# Nanobody mutants against a peptidylprolyl isomerase

The target is a peptidylprolyl isomerase from Euteleostomi: MGVDLETISPGDGRTFPKKGQTCVVHYTGMLQNGRKFDSSRDRNKPFKFKIGRQEVIKGWEEGVAQMSLGQRAKLTCSPDVAYGATGHPGVIPPNATLIFDVELIRIE

The starting nanobody, numbered sequentially along its chain: QLQLVESGGGLVQAGGSMRLSCAASGSVRGVYMGWHRQAPGKQRELVAAIMNENIYYDDSVKGRFTISRDNTKNTVYLQMNSLKVEDTAVYYCARQDKPVHLGYYWGQGTQVTVSS

Co-folded model of the target and the binder:
């Protein structure tokens, strides 16, 4: 499976992002060894992106679409839905599985 | 509107040095910044990148090029030493606000021509 979703805290279970809407999230991104490579929580500023517009890695497109408003979840993204064999030089090594703690704060 | 403005390009003899600058209209702190180059007839390729304390160099430029940044001037530099004719290309500054964000912001490029 490309992305695996495990609920940390439930959302409302009924309000899901639709293509073109803006998702407002907090997240922490980690390598499989637990090393943090990015976090909106460290910046105290939520991250926004338009879902369904290929603005973010595929694992987020697929994973956040399955989250309801208010949900916090662990997304495990295999390389094929993240950065693949290329990685993201300097930040993400080749063939890395990524783990994200994502909270869907608002849909706009 | 985020803007990236490259400068410092030009003509240089093989073996020479050149320093490129990329002035950003906003903060470069904690931002993934990179230098890419595109030689005639080739695809644009990543040359060097910097994010926080993490630095990347393509194997073709290791030991010759150094990427650095000045957070107070919102500027990223590429120091190019021991230049070769093969380094001839348009050099582009690139910015990606967050690693998960796929889109890059690009400058207009600055030409580097290395003559023998």
């Amino acid at each position: 499976m490309g992305v695996d979703l495990e609920t940390i805290s439930p959302g409302d279970g009924r309000t899901f992002p639709k293509k073109g809407q803006t998702c407002v999230v907090h997240y922490t991104g980690m390598l499989q060894n637990g090393r943090k490579f990015d976090s909106s929580r460290d910046r105290n500023k939520p991250f926004k992106f338009k879902i369904g517009r290929q603005e973010v890695i595929k694992g987020w497109e697929e994973g956040v679409a399955q989250m309801s408003l208010g949900q916090r979840a662990k997304l495990t993204c295999s390389p094929d839905v993240a950065y693949g064999a290329t990685g993201h030089p300097g930040v993400i090594p080749p063939n890395a599985t990524l783990i994200f703690d994502v909270e869907l704060i608002r849909i706009e | 509107q985020l803007q990236l403005v490259e400068s410092g390009g030009g003509l240089v003899q093989a073996g020479g040095s050149m320093r490129l600058s990329c002035a950003a209209s906003g903060s470069v702190r904690g931002v993934y910044m990179g230098w890419h180059r595109q030689a005639p007839g080739k695809q644009r390729e990543l040359v060097a990148a910097i994010m926080n304390e993490n630095i990347y160099y393509d194997d073709s430029v290791k030991g010759r090029f150094t990427i650095s940044r000045d957070n107070t001037k919102n500027t990223v530099y590429l120091q190019m030493n021991s230049l070769k004719v093969e380094d001839t290309a348009v050099y582009y500054c690139a910015r990606q606000d967050k690693p998960v964000h796929l889109g890059y912001y690009w400058g207009q490029g600055t030409q580097v021509t290395v003559s023998s």

All structures and effects here are computed, with each ranking resting on a predicted interface rather than an experiment.

## Tyr56Met

Tyr56Met, in the binder's CDR2, ranks lower than the starting design, which remains the parent sequence. A flexible thioether replaces an aromatic ring, but neither design has a reliably predicted binding mode, so contacts cannot explain the drop.

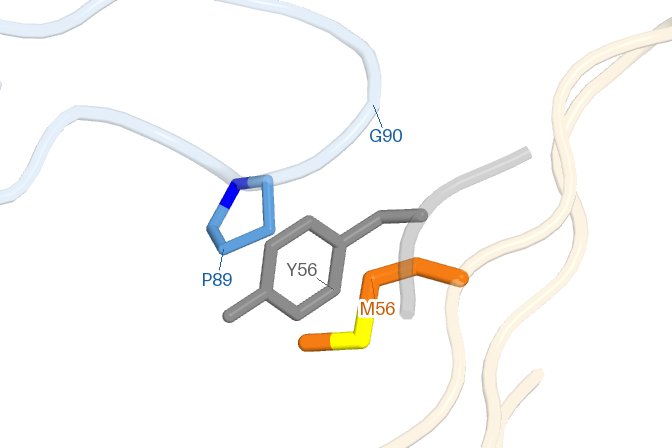
Tyr56Met with target Pro89 and Gly90, showing the old side chain in gray, the new one in orange and target residues in blue. Throughout, dashed lines are the polar contacts of just the one model drawn; the text goes by what most predictions agree on, which may be fewer bonds.

## Tyr32Phe

The CDR1 mutant Tyr32Phe falls below the parent sequence. Only a hydroxyl is removed, which suggests that this group is useful, although both complexes are too uncertain to assign it a partner.

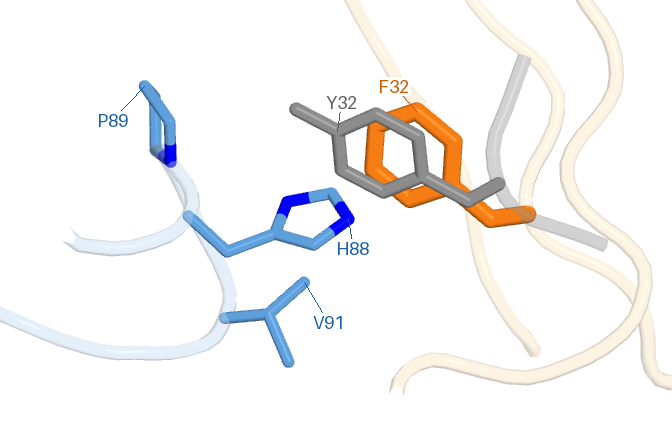
Tyr32Phe with target His88, Pro89 and Val91.

## Gly103Asp

Gly103Asp, in CDR3, leaves the ranking about where it was and is not kept. The parent sequence has no dependable placement on the target, and in the mutant the new carboxylate finds no consistent partner there.

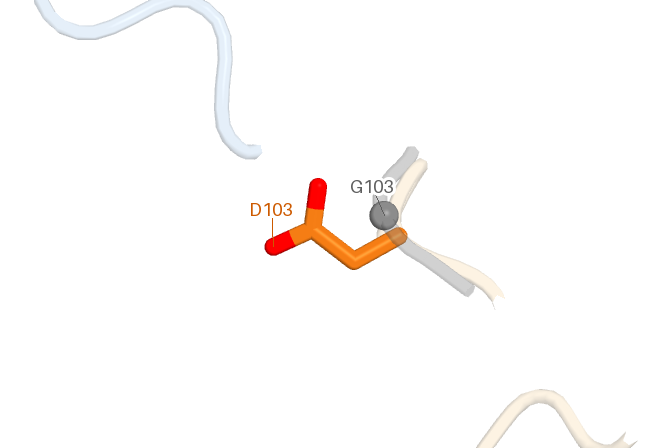
Gly103Asp, with no target residue near enough to be drawn.

## Tyr56Arg

With Tyr56Arg in CDR2, the design ranks lower than the parent sequence. A long, positively charged side chain takes the place of the ring. The docking is uncertain before and after, leaving the cause open.

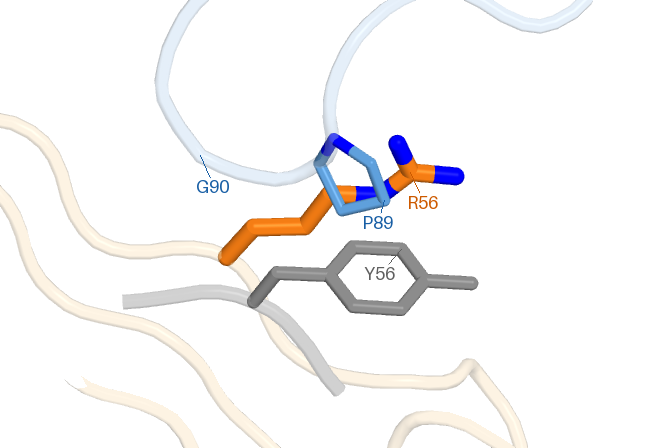
Tyr56Arg beside target Pro89 and Gly90.

## Gln96Tyr

The CDR3 mutation Gln96Tyr lowers the ranking and is set aside. A bulky ring may fit less well than the slimmer amide, but neither design gives a trustworthy complex against which to check this.

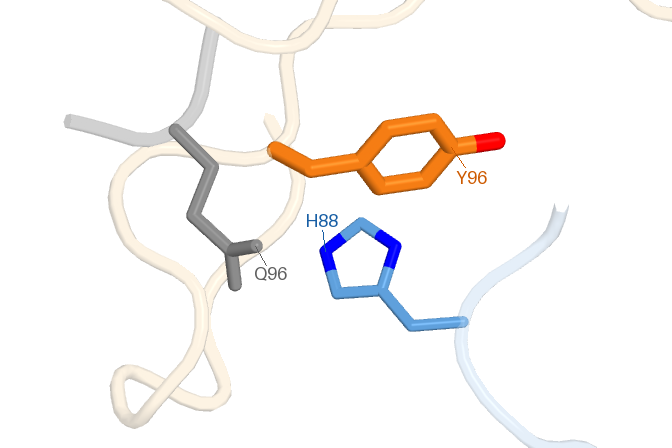
Gln96Tyr and target His88.

## Tyr32Lys

Tyr32Lys ranks lower than the parent sequence, again with no reliable picture of the contacts. Neither a flexible cation nor a plain phenyl ring stands in for this CDR1 tyrosine.

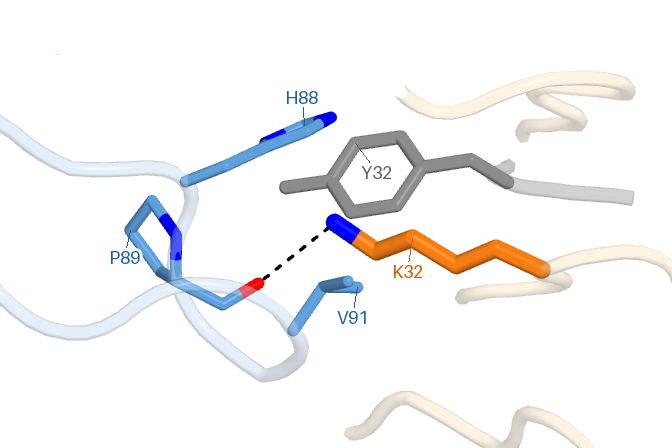
Tyr32Lys alongside target His88, Pro89 and Val91.

## Tyr56Thr

The Tyr56Thr mutant places below the parent sequence. Threonine offers a hydroxyl on a much shorter side chain, and the binding mode stays unresolved. Methionine, arginine and threonine all lack the aromatic ring, so the ring may be what this position needs.

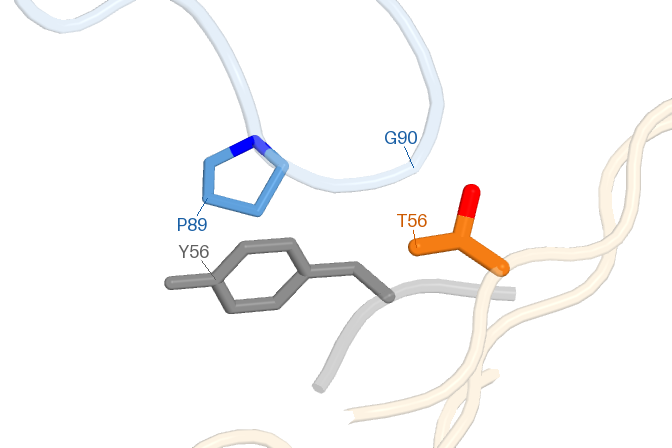
Tyr56Thr with target Pro89 and Gly90.

## Lys98Ala

Lys98Ala, in CDR3, ranks far higher and becomes the parent sequence. The nanobody, previously hard to place, now has a defined position on the target, with binder Ala98 resting against Phe47 in a target strand. A methyl group suits this aromatic surface. Lysine plausibly brings too much length, or a charge that is costly to bury, for the loop to settle there.

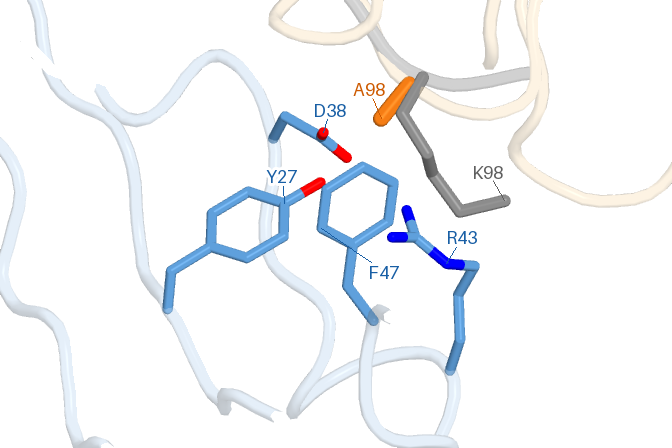
Lys98Ala among target Tyr27, Asp38, Arg43 and Phe47.

## His101Ser

His101Ser ranks about level with the parent sequence and is not carried forward. In CDR3, histidine lies against target Phe47, whereas serine only grazes target Phe47, Glu55 and Val56. The ring's packing therefore seems to contribute little.

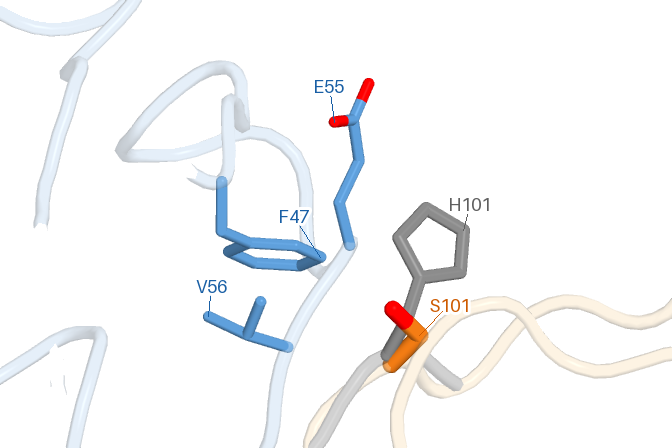
His101Ser with target Phe47, Glu55 and Val56.

## Gly103Leu

The ranking is essentially unchanged by Gly103Leu, so glycine stays. Both residues only brush target Glu55, and new packing between binder His101 and that glutamate brings no clear benefit. With aspartate and leucine both tolerated, binder position 103 appears to lie at the margin of the interface.

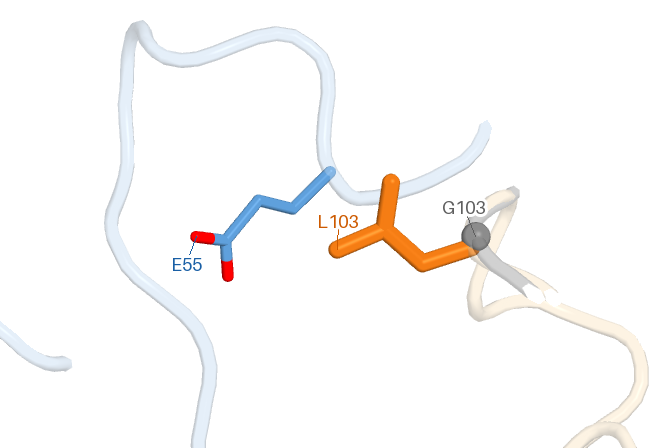
Gly103Leu beside target Glu55.

## Tyr32Arg

Tyr32Arg ranks lower than the parent sequence. Binder Tyr32 sits against His88 and Val91 in a target loop and hydrogen-bonds to the backbone of Pro89 in the same loop. Arginine keeps the backbone bond and the His88 packing, and adds a hydrogen bond to His88, but gives up Val91.

Nearby, binder Pro99 gains contact with target Val91 while binder Met51 loses it, and binder Gln96 stops packing against target His88. The extra hydrogen bond apparently does not make up for the fit of tyrosine along this loop.

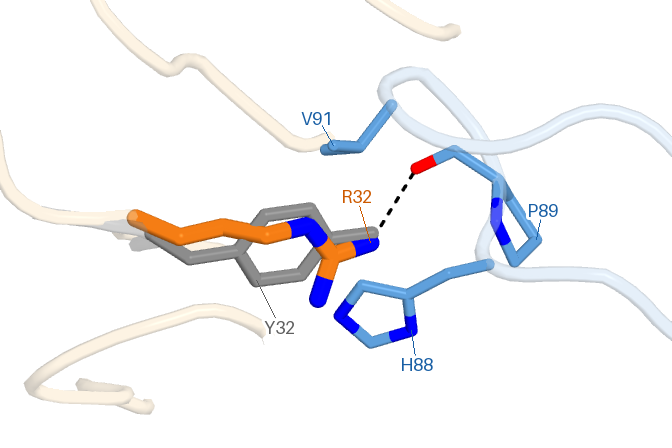
Tyr32Arg with target His88, Pro89 and Val91.

## Pro99Ile

The CDR3 mutant Pro99Ile ranks higher, and the mutation joins Lys98Ala in the parent sequence. Proline contacts target Phe37 and Asp38, and its backbone hydrogen-bonds to target Tyr83. Isoleucine preserves these interactions and also reaches target His88, Val91 and Ile92. Its backbone, which has the amide hydrogen that proline lacks, gains a hydrogen bond to target Asp38.

Elsewhere, the backbones of binder Gly30 and Asp97 gain hydrogen bonds to target Arg43, and binder Ala98 meets target Tyr27, while binder Val100 loses its backbone bond to target Tyr83. Fuller occupation of a largely nonpolar pocket and better backbone bonding probably both contribute.

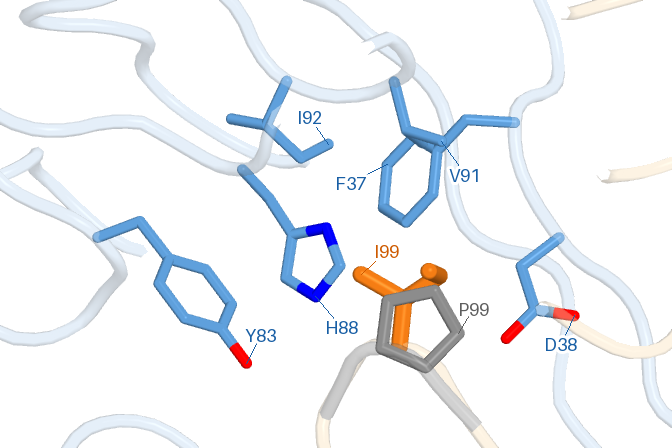
Pro99Ile among target Phe37, Asp38, Tyr83, His88, Val91 and Ile92.

## Val31Tyr

Val31Tyr, in CDR1, lifts the design above the parent sequence and is carried forward. Valine scarcely reaches Arg43, in a helical part of the target, whereas tyrosine lies against it. An aromatic ring offers a broad surface for arginine's aliphatic stem or flat charged end, which may explain the gain. Binder Asp97 also picks up packing with target Phe47, and binder Gln96 loses packing with target His88.

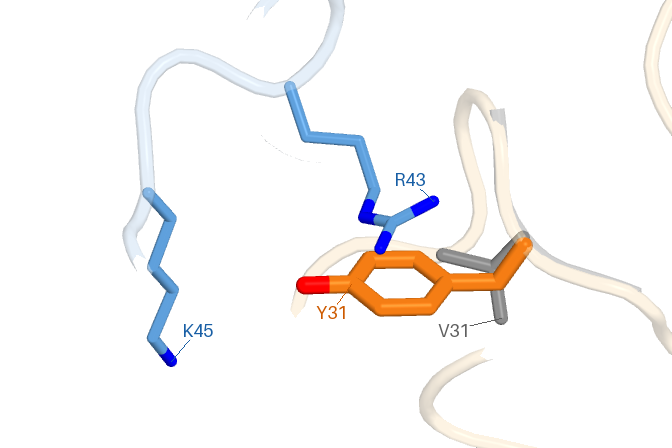
Val31Tyr with target Arg43 and Lys45.

## Tyr104Gln

Tyr104Gln roughly ties with the parent sequence and is not adopted. The CDR3 tyrosine hydrogen-bonds to target His88, while glutamine makes no lasting contact with the target. That bond seems dispensable, perhaps because binder Tyr32 and Gln96 also engage the histidine.

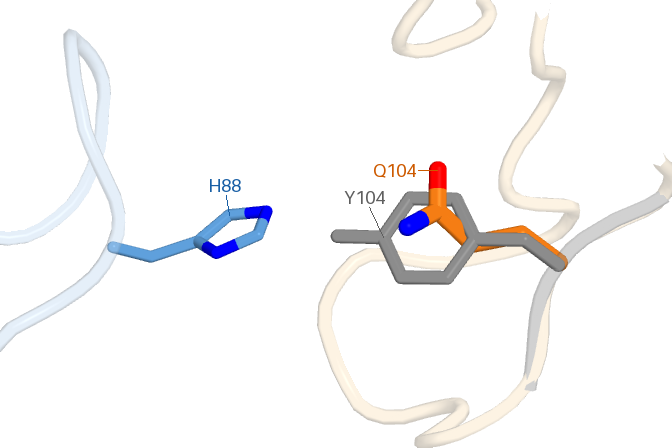
Tyr104Gln and target His88.

## Ile99Tyr

The Ile99Tyr mutant ranks far lower than the parent sequence. Tyrosine retains the packing partners and backbone bonds of isoleucine, adds packing with target Tyr83, and hydrogen-bonds to both the backbone and side chain of target His88. Binder Tyr56 gains contact with target Gly90, and binder Val100 trades target Phe47 for target Val56.

The added contacts do not explain so large a fall. One possibility is that the larger, more polar ring crowds the pocket and displaces the neighbouring valine.

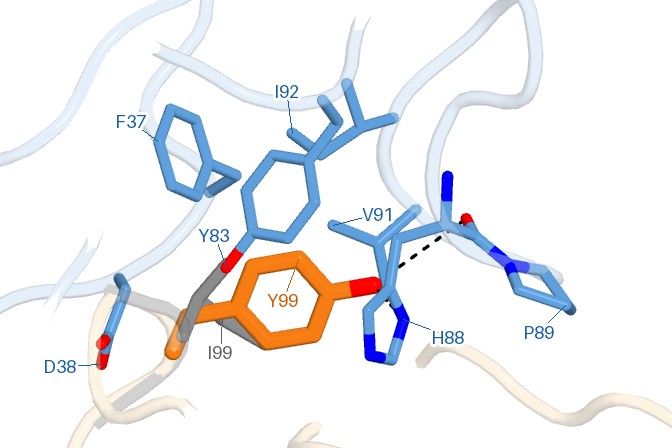
Ile99Tyr among target Phe37, Asp38, Tyr83, His88, Pro89, Val91 and Ile92.

## Tyr32Met

Tyr32Met moves the design down the ranking, so the parent sequence keeps tyrosine. Methionine holds on to target Val91 but loses the packing with target His88 and the hydrogen bond to the backbone of target Pro89. A flexible nonpolar chain appears to do only part of tyrosine's job.

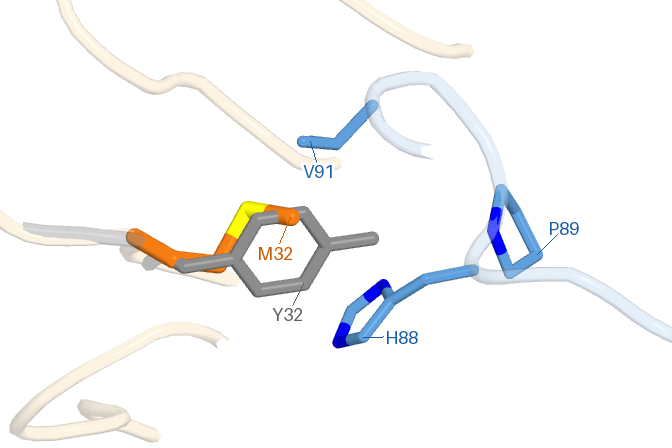
Tyr32Met beside target His88, Pro89 and Val91.

## Ile99Lys

With Ile99Lys, the design drops far below the parent sequence. Lysine keeps the backbone bonds to target Asp38 and Tyr83 and most of the packing, but no longer contacts target Ile92. It forms a hydrogen bond to target His88, while binder Gln96 loses its own. The likely cost is a charged group in largely nonpolar surroundings. As with tyrosine at this position, a new polar bond does not compensate for removing isoleucine.

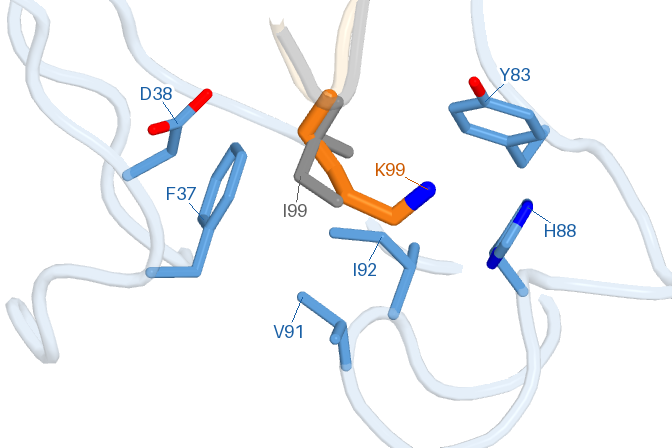
Ile99Lys with target Phe37, Asp38, Tyr83, His88, Val91 and Ile92.

## Tyr32Val

Tyr32Val ranks far lower, and the parent sequence stands. Valine still meets target His88 but loses target Val91 and the bond to the backbone of target Pro89. Binder Gln96 gains packing with that histidine, while binder Tyr104 loses its hydrogen bond to it. The short, branched side chain probably cannot span the target loop as tyrosine does.

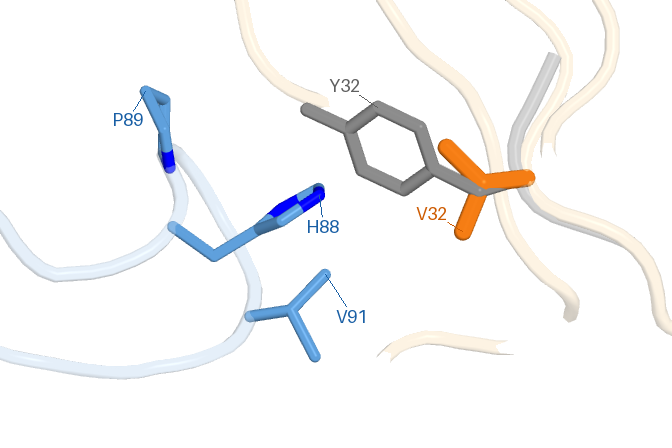
Tyr32Val alongside target His88, Pro89 and Val91.

## Val31Tyr, Lys98Ala and Pro99Ile together

The best design overall carries Val31Tyr, Lys98Ala and Pro99Ile. It ranks far higher than the starting nanobody, and its interface is predicted with confidence.

Final sequence: QLQLVESGGGLVQAGGSMRLSCAASGSVRGYYMGWHRQAPGKQRELVAAIMNENIYYDDSVKGRFTISRDNTKNTVYLQMNSLKVEDTAVYYCARQDAIVHLGYYWGQGTQVTVSS

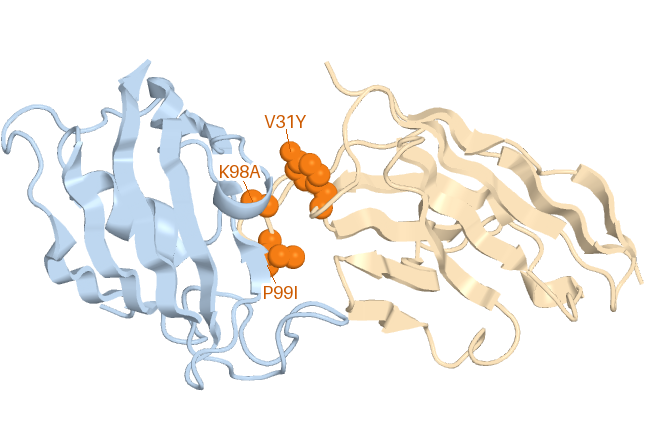
The whole final complex, with the target in pale blue, the binder in pale orange and the side chains that differ from the start as orange spheres.

## What this target wants from a binder

The predictions favor a CDR3 with a nonpolar core of well-matched side chains. Binder position 98 does far better with a small alanine than with lysine, facing target Tyr27 and Phe47. Position 99 does best with the branched, aliphatic isoleucine, which reaches target Phe37, Val91 and Ile92 while its backbone bonds to target Asp38 and Tyr83. Binder Val100 lies against target Phe47, Ile57, Trp60 and Phe100, and binder Leu102 against target Glu55, Val56, Ile57 and Tyr83. Their backbones pair with those of target Ile57 and Glu55, respectively, although no mutant tests either position.

Around this core, the predictions favor tyrosines. Binder Tyr31 covers target Arg43. Binder Tyr32 combines packing on target His88 and Val91 with a bond to the backbone of target Pro89, and it outranks every replacement tried, so both ring and hydroxyl seem to matter. Binder Tyr56 rests on target Pro89 in the final model and is worth keeping, as is binder Gln96, which bonds to target His88, though the mutants at these two positions come from uncertain complexes. Binder positions 101, 103 and 104 tolerate the substitutions tried and look like the freest places to vary.

The predictions disfavor lysine at binder position 98, a bulky aromatic or charged residue such as tyrosine or lysine at 99, and loss of tyrosine at 32 or 56. They also argue against trading a well-fitting side chain for an extra hydrogen bond to target His88, since each mutant seen to make that trade ranks lower.